# Mutations in a nanobody designed against a Novosphingobium AlpA-family regulator

Target sequence: METIDKPWAGLPATGPLLRPKAAAEYLGCSVSAYYASAARGELPAFIKMGRGHFGSVAVPRPWLDAVIAARVNGGAI

Starting nanobody (VHH): QVQLVESGGGLVQAGGSLRLSCAASGFISRNIPIYWYRQAPGKEREWVAAIYLGSGSTEYADSVKGRFTISRDNAKNTVYLQMNSLKPEDTAVYYCYVPSYRHYWGQGTQVTVSA

Predicted structure:
């Protein structure tokens, strides 16, 4: 049985990108709560955006959708 | 559990069109998006398009915007990818994906665009 420790694991790092404020809003939490959860491994860490080459960060929305889906299903396999 | 089956791939000349289908078995929430991805030989799988099943909102990667259209047919529990003005660079295996705790992917359908 596969564990659902990090629902985004194995997903391509591509998709619609959400910057920190938008990612937090997508999940219904604060940016600080997002960072705290990410530090605990419960949410995906932001990645560097390739576009622009400046220190902006984002997260692919499919990674957040995987988290949402896991929460709704209670982690059932 | 959701099972996904892609179809509609084939060989087509540049400038041509194909319509891919992603037939789903099982329930898909209207509040989650369904994604199309593709993977060309020797490259990483990349996102192509997305649709929210409830609102019908769509999004496209820049490389396909204006040429590809994602849609759905609720009666058939099927999502489509209409690909127009195809280029050799669109050659890839195309996958549909539904977010879930198990990362449901289809088996993929091959699209080959000849010059």

The target is an AlpA-family transcriptional regulator from Novosphingobium, or possibly one domain of it. The site combines a loop spanning target P7 to P16 with a helical surface comprising Y26, R61, P62, D65, A66, A69 and A70, followed by loop residue N73. Residues are numbered sequentially along each chain, without an antibody numbering scheme.

All structures and outcomes here are computational predictions, not measurements. Each round mutates the current lead, the best binder so far, beginning with the starting nanobody.

## Round 1: Y101→R and R102→G

If Y101→R and R102→G are applied to CDR3, binding is predicted to stay about flat, and neither is kept. Binder Y101 rests against target I4, A70, N73 and A76 and hydrogen-bonds to the A76 backbone, whereas arginine only grazes I4, N73 and G74. Binder position 102 has no stable contact in either form. The tyrosine's contacts seem to be worth less than their extent suggests.

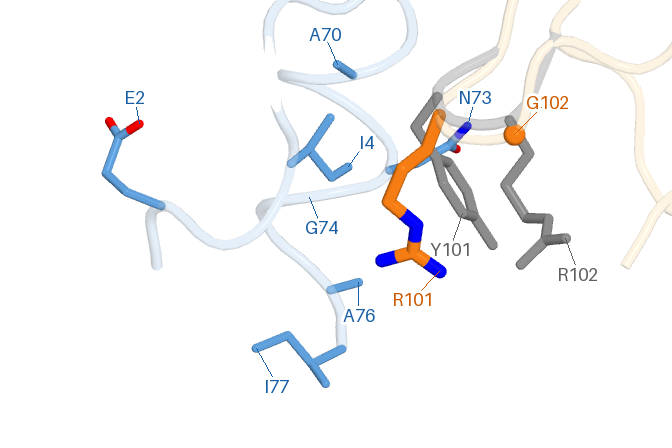
Y101→R and R102→G with target I4, A70, N73 and A76; old side chains are gray, new ones orange and target residues blue. These views use one predicted model apiece and draw its polar contacts as dashes; the text counts only contacts that most of the models share.

## Round 2: H103→G

The H103→G variant shows no real predicted gain or loss, so the current lead stands. In CDR3, H103 hydrogen-bonds to the backbone of target P7 and A9 and lies against P7, W8 and L11. Glycine gives all of this up, suggesting that this hold on the loop is dispensable in the starting design.

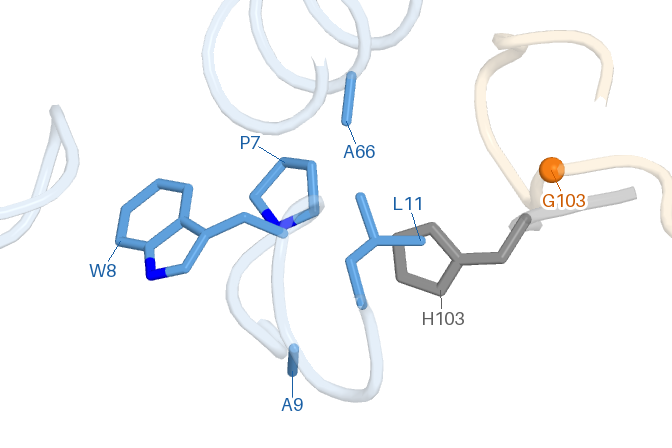
H103→G with target P7, W8, A9 and L11.

## Round 3: Y52→S and Y101→N

With Y52→S and Y101→N, the modelled association seems to hold, and the pair is not adopted. In CDR2, Y52 leans on target R61 and hydrogen-bonds to both R61 and Y26, while the shorter serine engages neither. Binder N101 retains contact only with target A70. The contacts do not explain why these losses are tolerated, although one mutation could be offsetting the other.

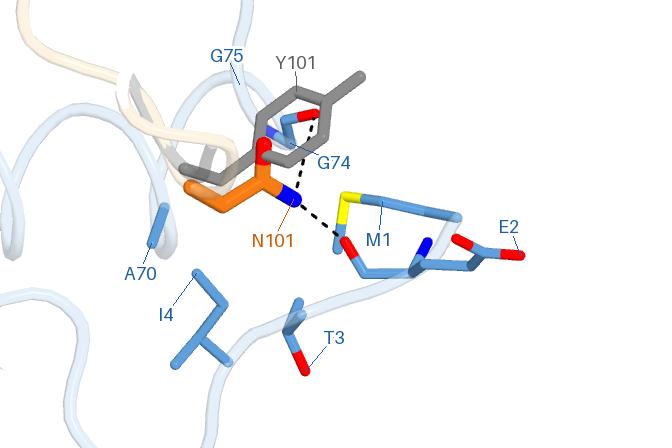
Y101→N with target I4, A70 and nearby residues.

## Round 4: Y35→F and R102→E

If Y35→F and R102→E are introduced, predicted binding falls sharply, and both are discarded. In CDR1, Y35 sets its ring against target P16 and P62 and hydrogen-bonds to R61 and D65; binder R102 has no stable partner. The variant cannot be placed reliably on the target. Phenylalanine's missing hydroxyl is a plausible cause, but the charge reversal at position 102 may contribute.

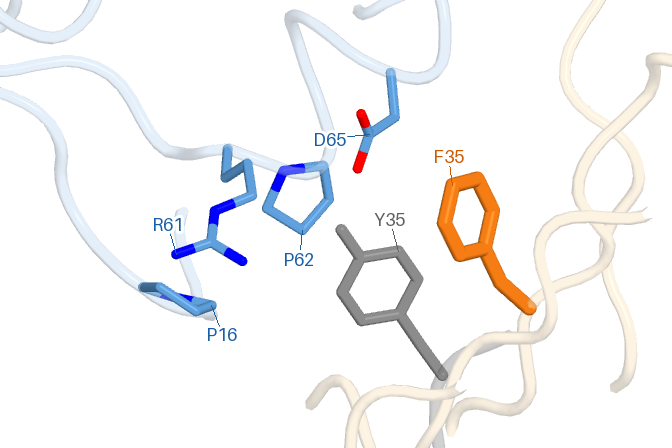
Y35→F with target P16, R61, P62 and D65.

## Round 5: S100→T

The S100→T variant is predicted to bind about as well as the current lead and is not retained. In CDR3, S100 brushes target A66 and A69, and threonine brushes only A69. Binder H103 also loses its hydrogen bond to the target A9 backbone. The added methyl group apparently finds little to bury against this helix.

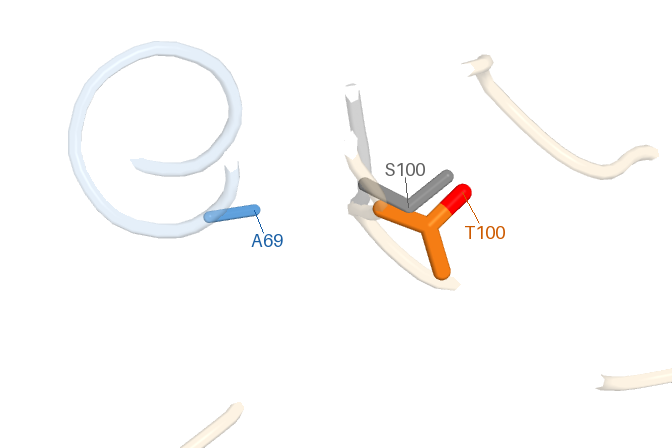
S100→T with target A69.

## Round 6: I34→V and Y101→G

With I34→V and Y101→G, the modelled association seems to improve, and this variant becomes the current lead. Binder position 34, in CDR1, makes no lasting target contact as either residue. G101 replaces the tyrosine's packing and hydrogen bond with glancing contacts to target P7, A66, A69 and A70, and binder H103 stops resting on target P7.

These losses do not account for a gain. Glycine may let CDR3 bend more comfortably, or valine may adjust the support beneath binder Y35; neither mutation is tested alone.

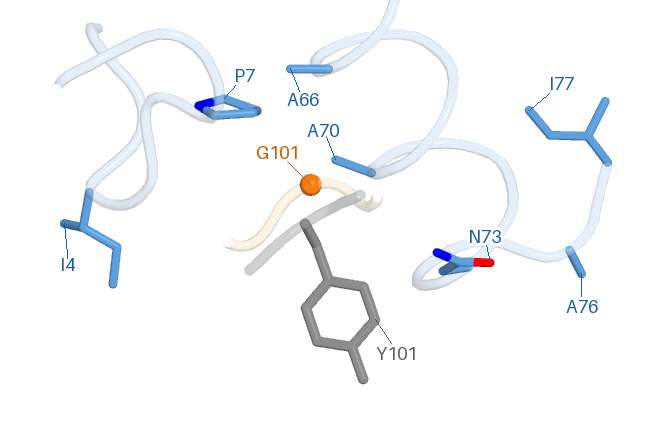
Y101→G with target I4, P7, A66, A70, N73 and A76.

## Round 7: H103→Q

If H103→Q is applied, binding is expected to stay roughly level, and the current lead is unchanged. The histidine here hydrogen-bonds to the target A9 backbone and contacts A9 and L11. Glutamine's amide bonds to the backbone of both P7 and A9, and the L11 contact persists. Binder Y52, however, loses its hydrogen bond to target R61, so the changes may balance.

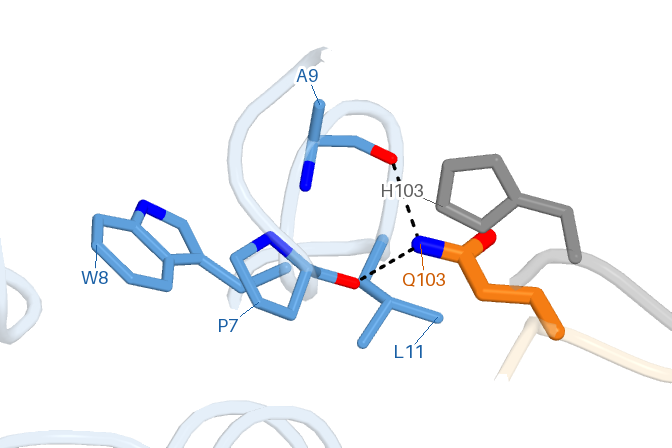
H103→Q with target P7, W8, A9 and L11.

## Round 8: Y35→E

The Y35→E variant is one to drop: it is predicted to bind far worse. Binder Y35 hydrogen-bonds to target R61 and D65 and sits against P62, but no dependable binding mode emerges with glutamate. Although a carboxylate could in principle pair with R61, it would probably repel D65, and it offers no ring to cover the proline.

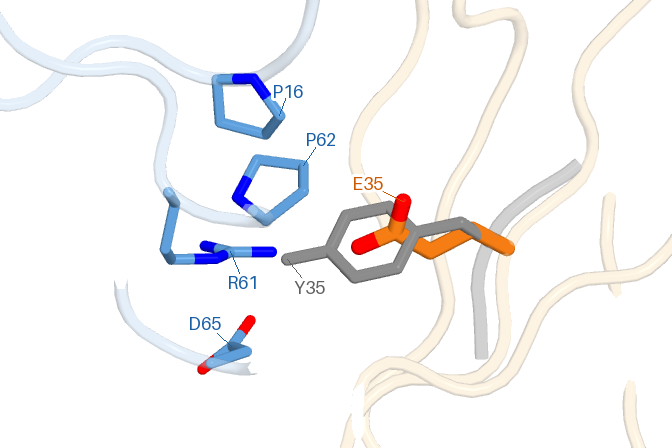
Y35→E, overlaid on the earlier design's pose, with target P16, R61, P62 and D65.

## Round 9: P33→L and H103→Q

With P33→L and H103→Q, the modelled association seems to deteriorate severely, and the pair is rejected. In the current lead, P33 of CDR1 contacts target D65 and binder H103 holds target A9 and L11; the variant's placement is uncertain. Because H103→Q alone is neutral in round 7, suspicion falls on leucine, which is bulkier than proline and lacks its backbone restraint.

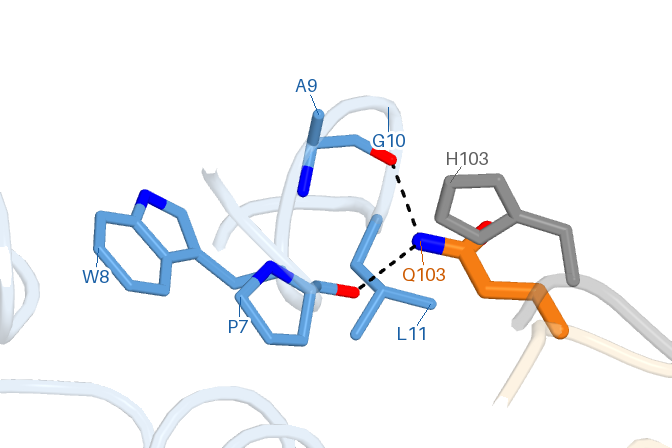
H103→Q with the target loop from P7 to L11.

## Round 10: E59→M

If E59→M is made in CDR2, predicted binding goes down, so glutamate stays. Binder E59 lies against target P16 and forms a salt bridge with R61. Methionine touches both residues but cannot pair with the charge. Target R61 also loses its hydrogen bond from binder Y35 and its packing with binder Y52, suggesting that the glutamate helps position this arginine for its other partners.

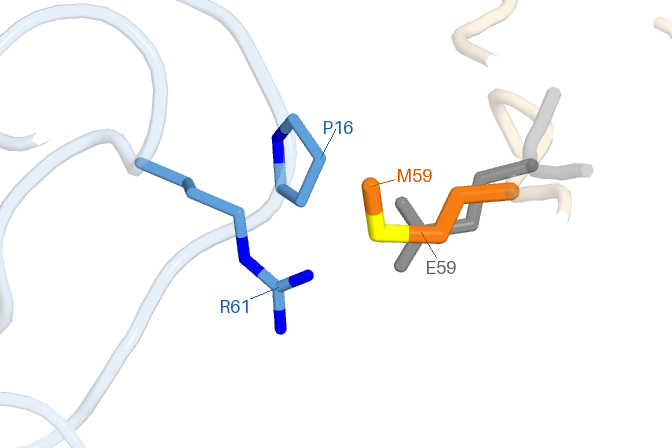
E59→M with target P16 and R61.

## Round 11: Y97→R and H103→Q

The variant carrying Y97→R and H103→Q is a keeper: it is predicted to bind better and becomes the current lead. In CDR3, Y97 presses on target L11, which arginine only skims. Binder Q103 hydrogen-bonds to the backbone of target P7 instead of A9 and contacts G10 and L11.

The nanobody shifts, and its framework W105 gains a hydrogen bond to the target G10 backbone. Binder P33 and R45 leave target D65 and P12, respectively, and binder Y35 loses its bond to target R61. Since H103→Q alone is neutral, Y97→R appears to matter, by itself or with the glutamine, perhaps by letting the binder settle differently along the loop.

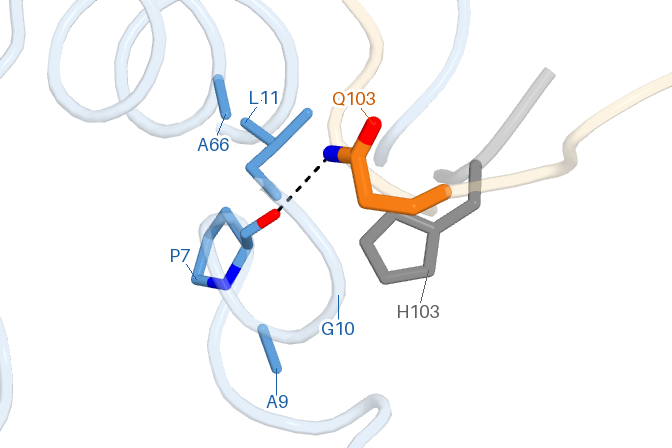
H103→Q with target P7, A9, G10, L11 and A66.

## Round 12: Y52→S

With Y52→S, the computed association seems to weaken, and the mutation is set aside. Serine still hydrogen-bonds to target R61 but lacks the ring that lies against it. Binder Q103 releases the target loop, while binder P33, Y35 and P99 gain contacts with target D65, R61 and P62, respectively. The ring appears useful here; in round 3, the accompanying mutation or different background may mask its loss.

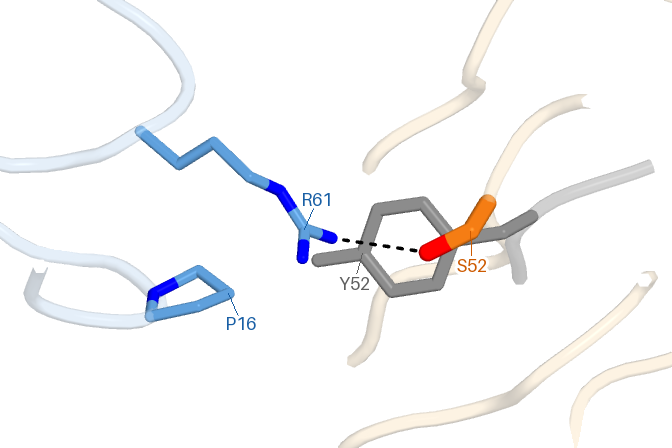
Y52→S with target P16 and R61.

## Round 13: P99→S and S100→R

If P99→S and S100→R are applied to CDR3, binding is predicted to drop steeply, and neither is carried forward. Binder P99 sits against target D65, and S100 lightly meets target P7, A66 and A69. The variant yields no trustworthy arrangement of the complex. Losing proline may loosen CDR3, or arginine may crowd the helix, but the effects cannot be separated.

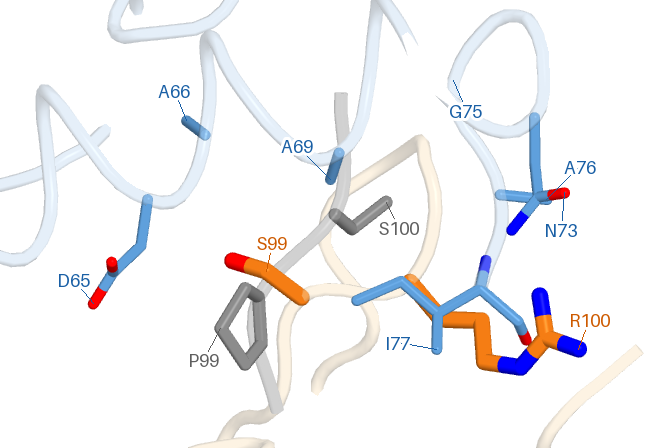
P99→S and S100→R, overlaid on the earlier design's pose, with target D65, A66, A69 and N73.

## Round 14: Y35→N and S100→Y

The variant combining Y35→N and S100→Y is dropped, with far worse predicted binding. Asparagine loses the tyrosine's contacts with target P62 and D65, probably because it is too short. The binder moves, and its Q103 leaves the target loop. Binder Y100 and I32 now rest on target A69, binder P33 meets target D65, and binder Y52 hydrogen-bonds to target Y26, but these additions evidently do not compensate.

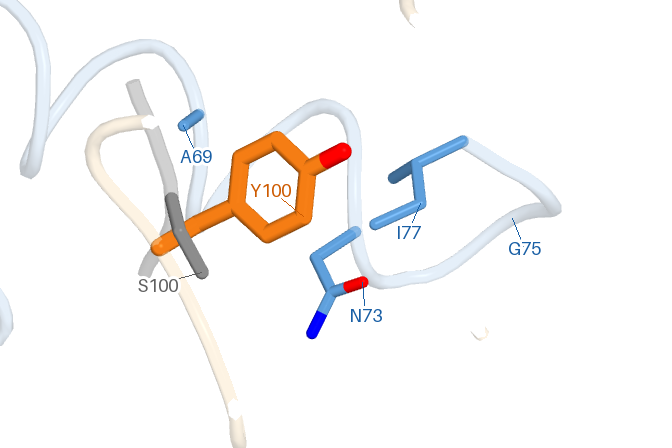
S100→Y with target A69, N73, G75 and I77.

## Round 15: Y52→F

With Y52→F, the modelled association seems to strengthen, making this variant the current lead. Phenylalanine keeps a ring against target R61 but gives up the hydrogen bond to it. In exchange, R61 regains its hydrogen bond with binder Y35 and its salt bridge with binder E59. Removing the hydroxyl may free the arginine for these partners while preserving the aromatic face that serine lacks.

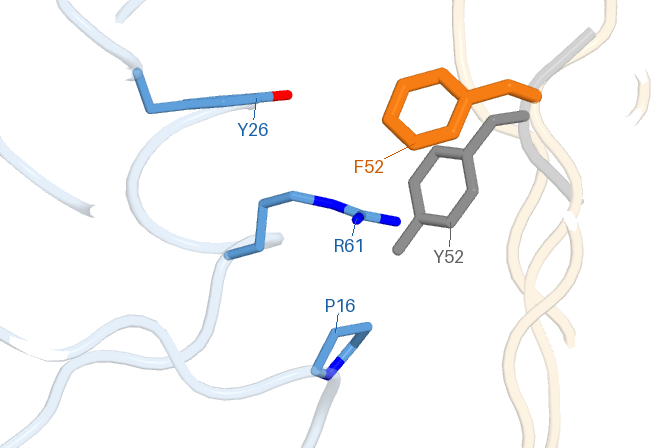
Y52→F with target P16, Y26 and R61.

## Round 16: Y35→Q and F52→L

If Y35→Q and F52→L are introduced, binding is expected to fall greatly, so the current lead remains. Binder Y35 contacts target P16, R61, P62 and D65, and binder F52 flanks R61. Without these rings, the model finds no convincing bound orientation. Glutamine is polar and leucine hydrophobic, but neither supplies a rigid, flat surface, and either loss could be responsible.

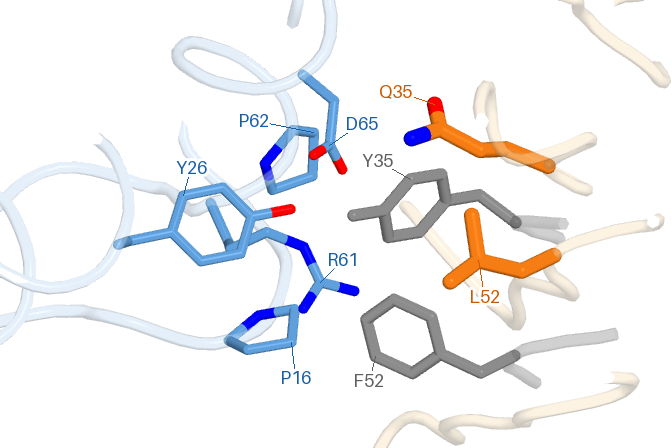
Y35→Q and F52→L with target P16, Y26, R61, P62 and D65.

## Round 17: Y35→L and F52→E

The variant with Y35→L and F52→E is rejected, as it is predicted to bind much more poorly. Its position on the target is unresolved. Leucine cannot reproduce the tyrosine's hydrogen bonds to target R61 and D65. Glutamate removes the ring beside R61 and, though opposite in charge to that arginine, might repel binder E59. The share of each mutation is unknown.

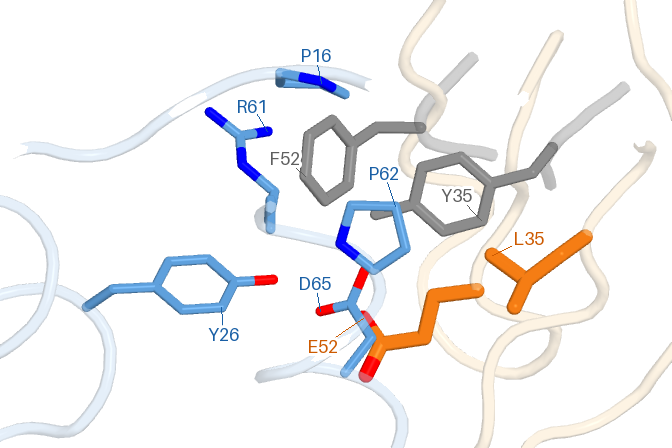
Y35→L and F52→E with target P16, Y26, R61, P62 and D65.

## Round 18: E59→I and G101→W

With E59→I and G101→W, the computed association seems to deteriorate sharply, and neither is kept. No reliable complex is obtained. Isoleucine cannot form the salt bridge that binder E59 makes with target R61, and tryptophan adds a large ring where binder G101 only skirts target P7 and the A66–N73 stretch. Charge loss would agree with round 10, and crowding may add to it.

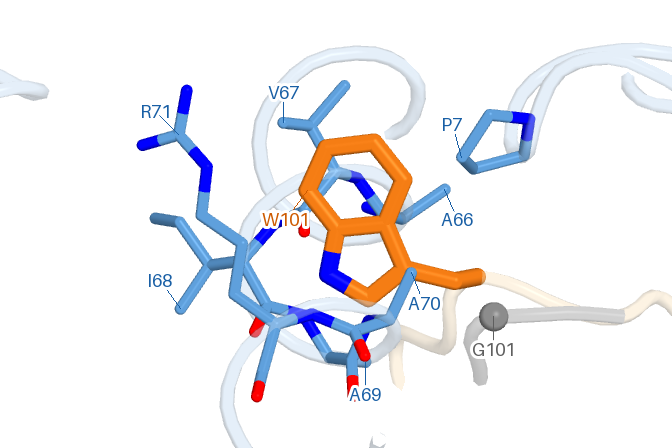
G101→W, overlaid on the earlier design's pose, with target P7 and A66 to R71.

## The design with I34→V, Y52→F, Y97→R, Y101→G and H103→Q

The best design overall, reached in round 15, is: QVQLVESGGGLVQAGGSLRLSCAASGFISRNIPVYWYRQAPGKEREWVAAIFLGSGSTEYADSVKGRFTISRDNAKNTVYLQMNSLKPEDTAVYYCRVPSGRQYWGQGTQVTVSA

It combines the mutations of rounds 6, 11 and 15. Its interface is modelled with confidence, and its predicted binding is far better than that of the starting nanobody.

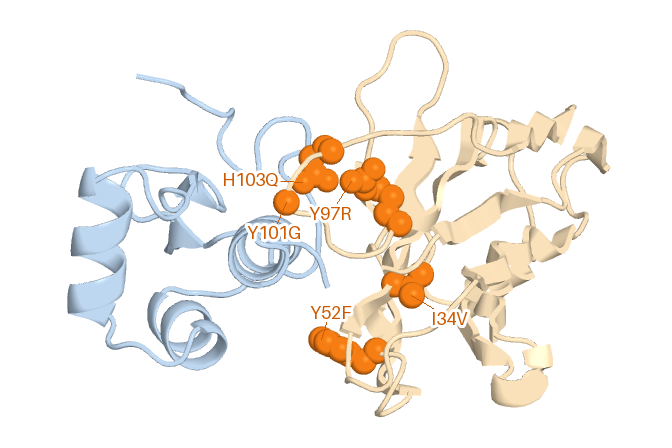
The final complex, with the target pale blue, the binder pale orange and side chains that differ from the start as orange spheres.

## What the target wants from a binder

The predictions favor aromatic rings and a negative charge arranged around target R61. Binder position 35 prefers tyrosine, whose ring meets target P16 and P62 while its hydroxyl reaches R61 and D65. Every variant replacing it fares far worse, although only Y35→E is tested alone. Binder position 52 does best with phenylalanine, and position 59 with a glutamate that pairs with the arginine.

Along the target loop, the favored design relies on backbone hydrogen bonds and nonpolar contact. Framework W47 covers target T14 to P16, framework Y37 meets target P12, and framework W105 engages target G10 to P12; none of these is varied. Binder Q103 bonds to the target P7 backbone, but brings a predicted gain only alongside binder R97.

Facing the target helix, the predictions favor keeping binder P99 against target D65, with small residues at positions 100 and 101, though much of this evidence comes from paired mutations. They argue against replacing binder Y35, neutralizing E59 or removing the ring at position 52, and more tentatively against losing P33 or P99 or adding bulk at the CDR3 tip.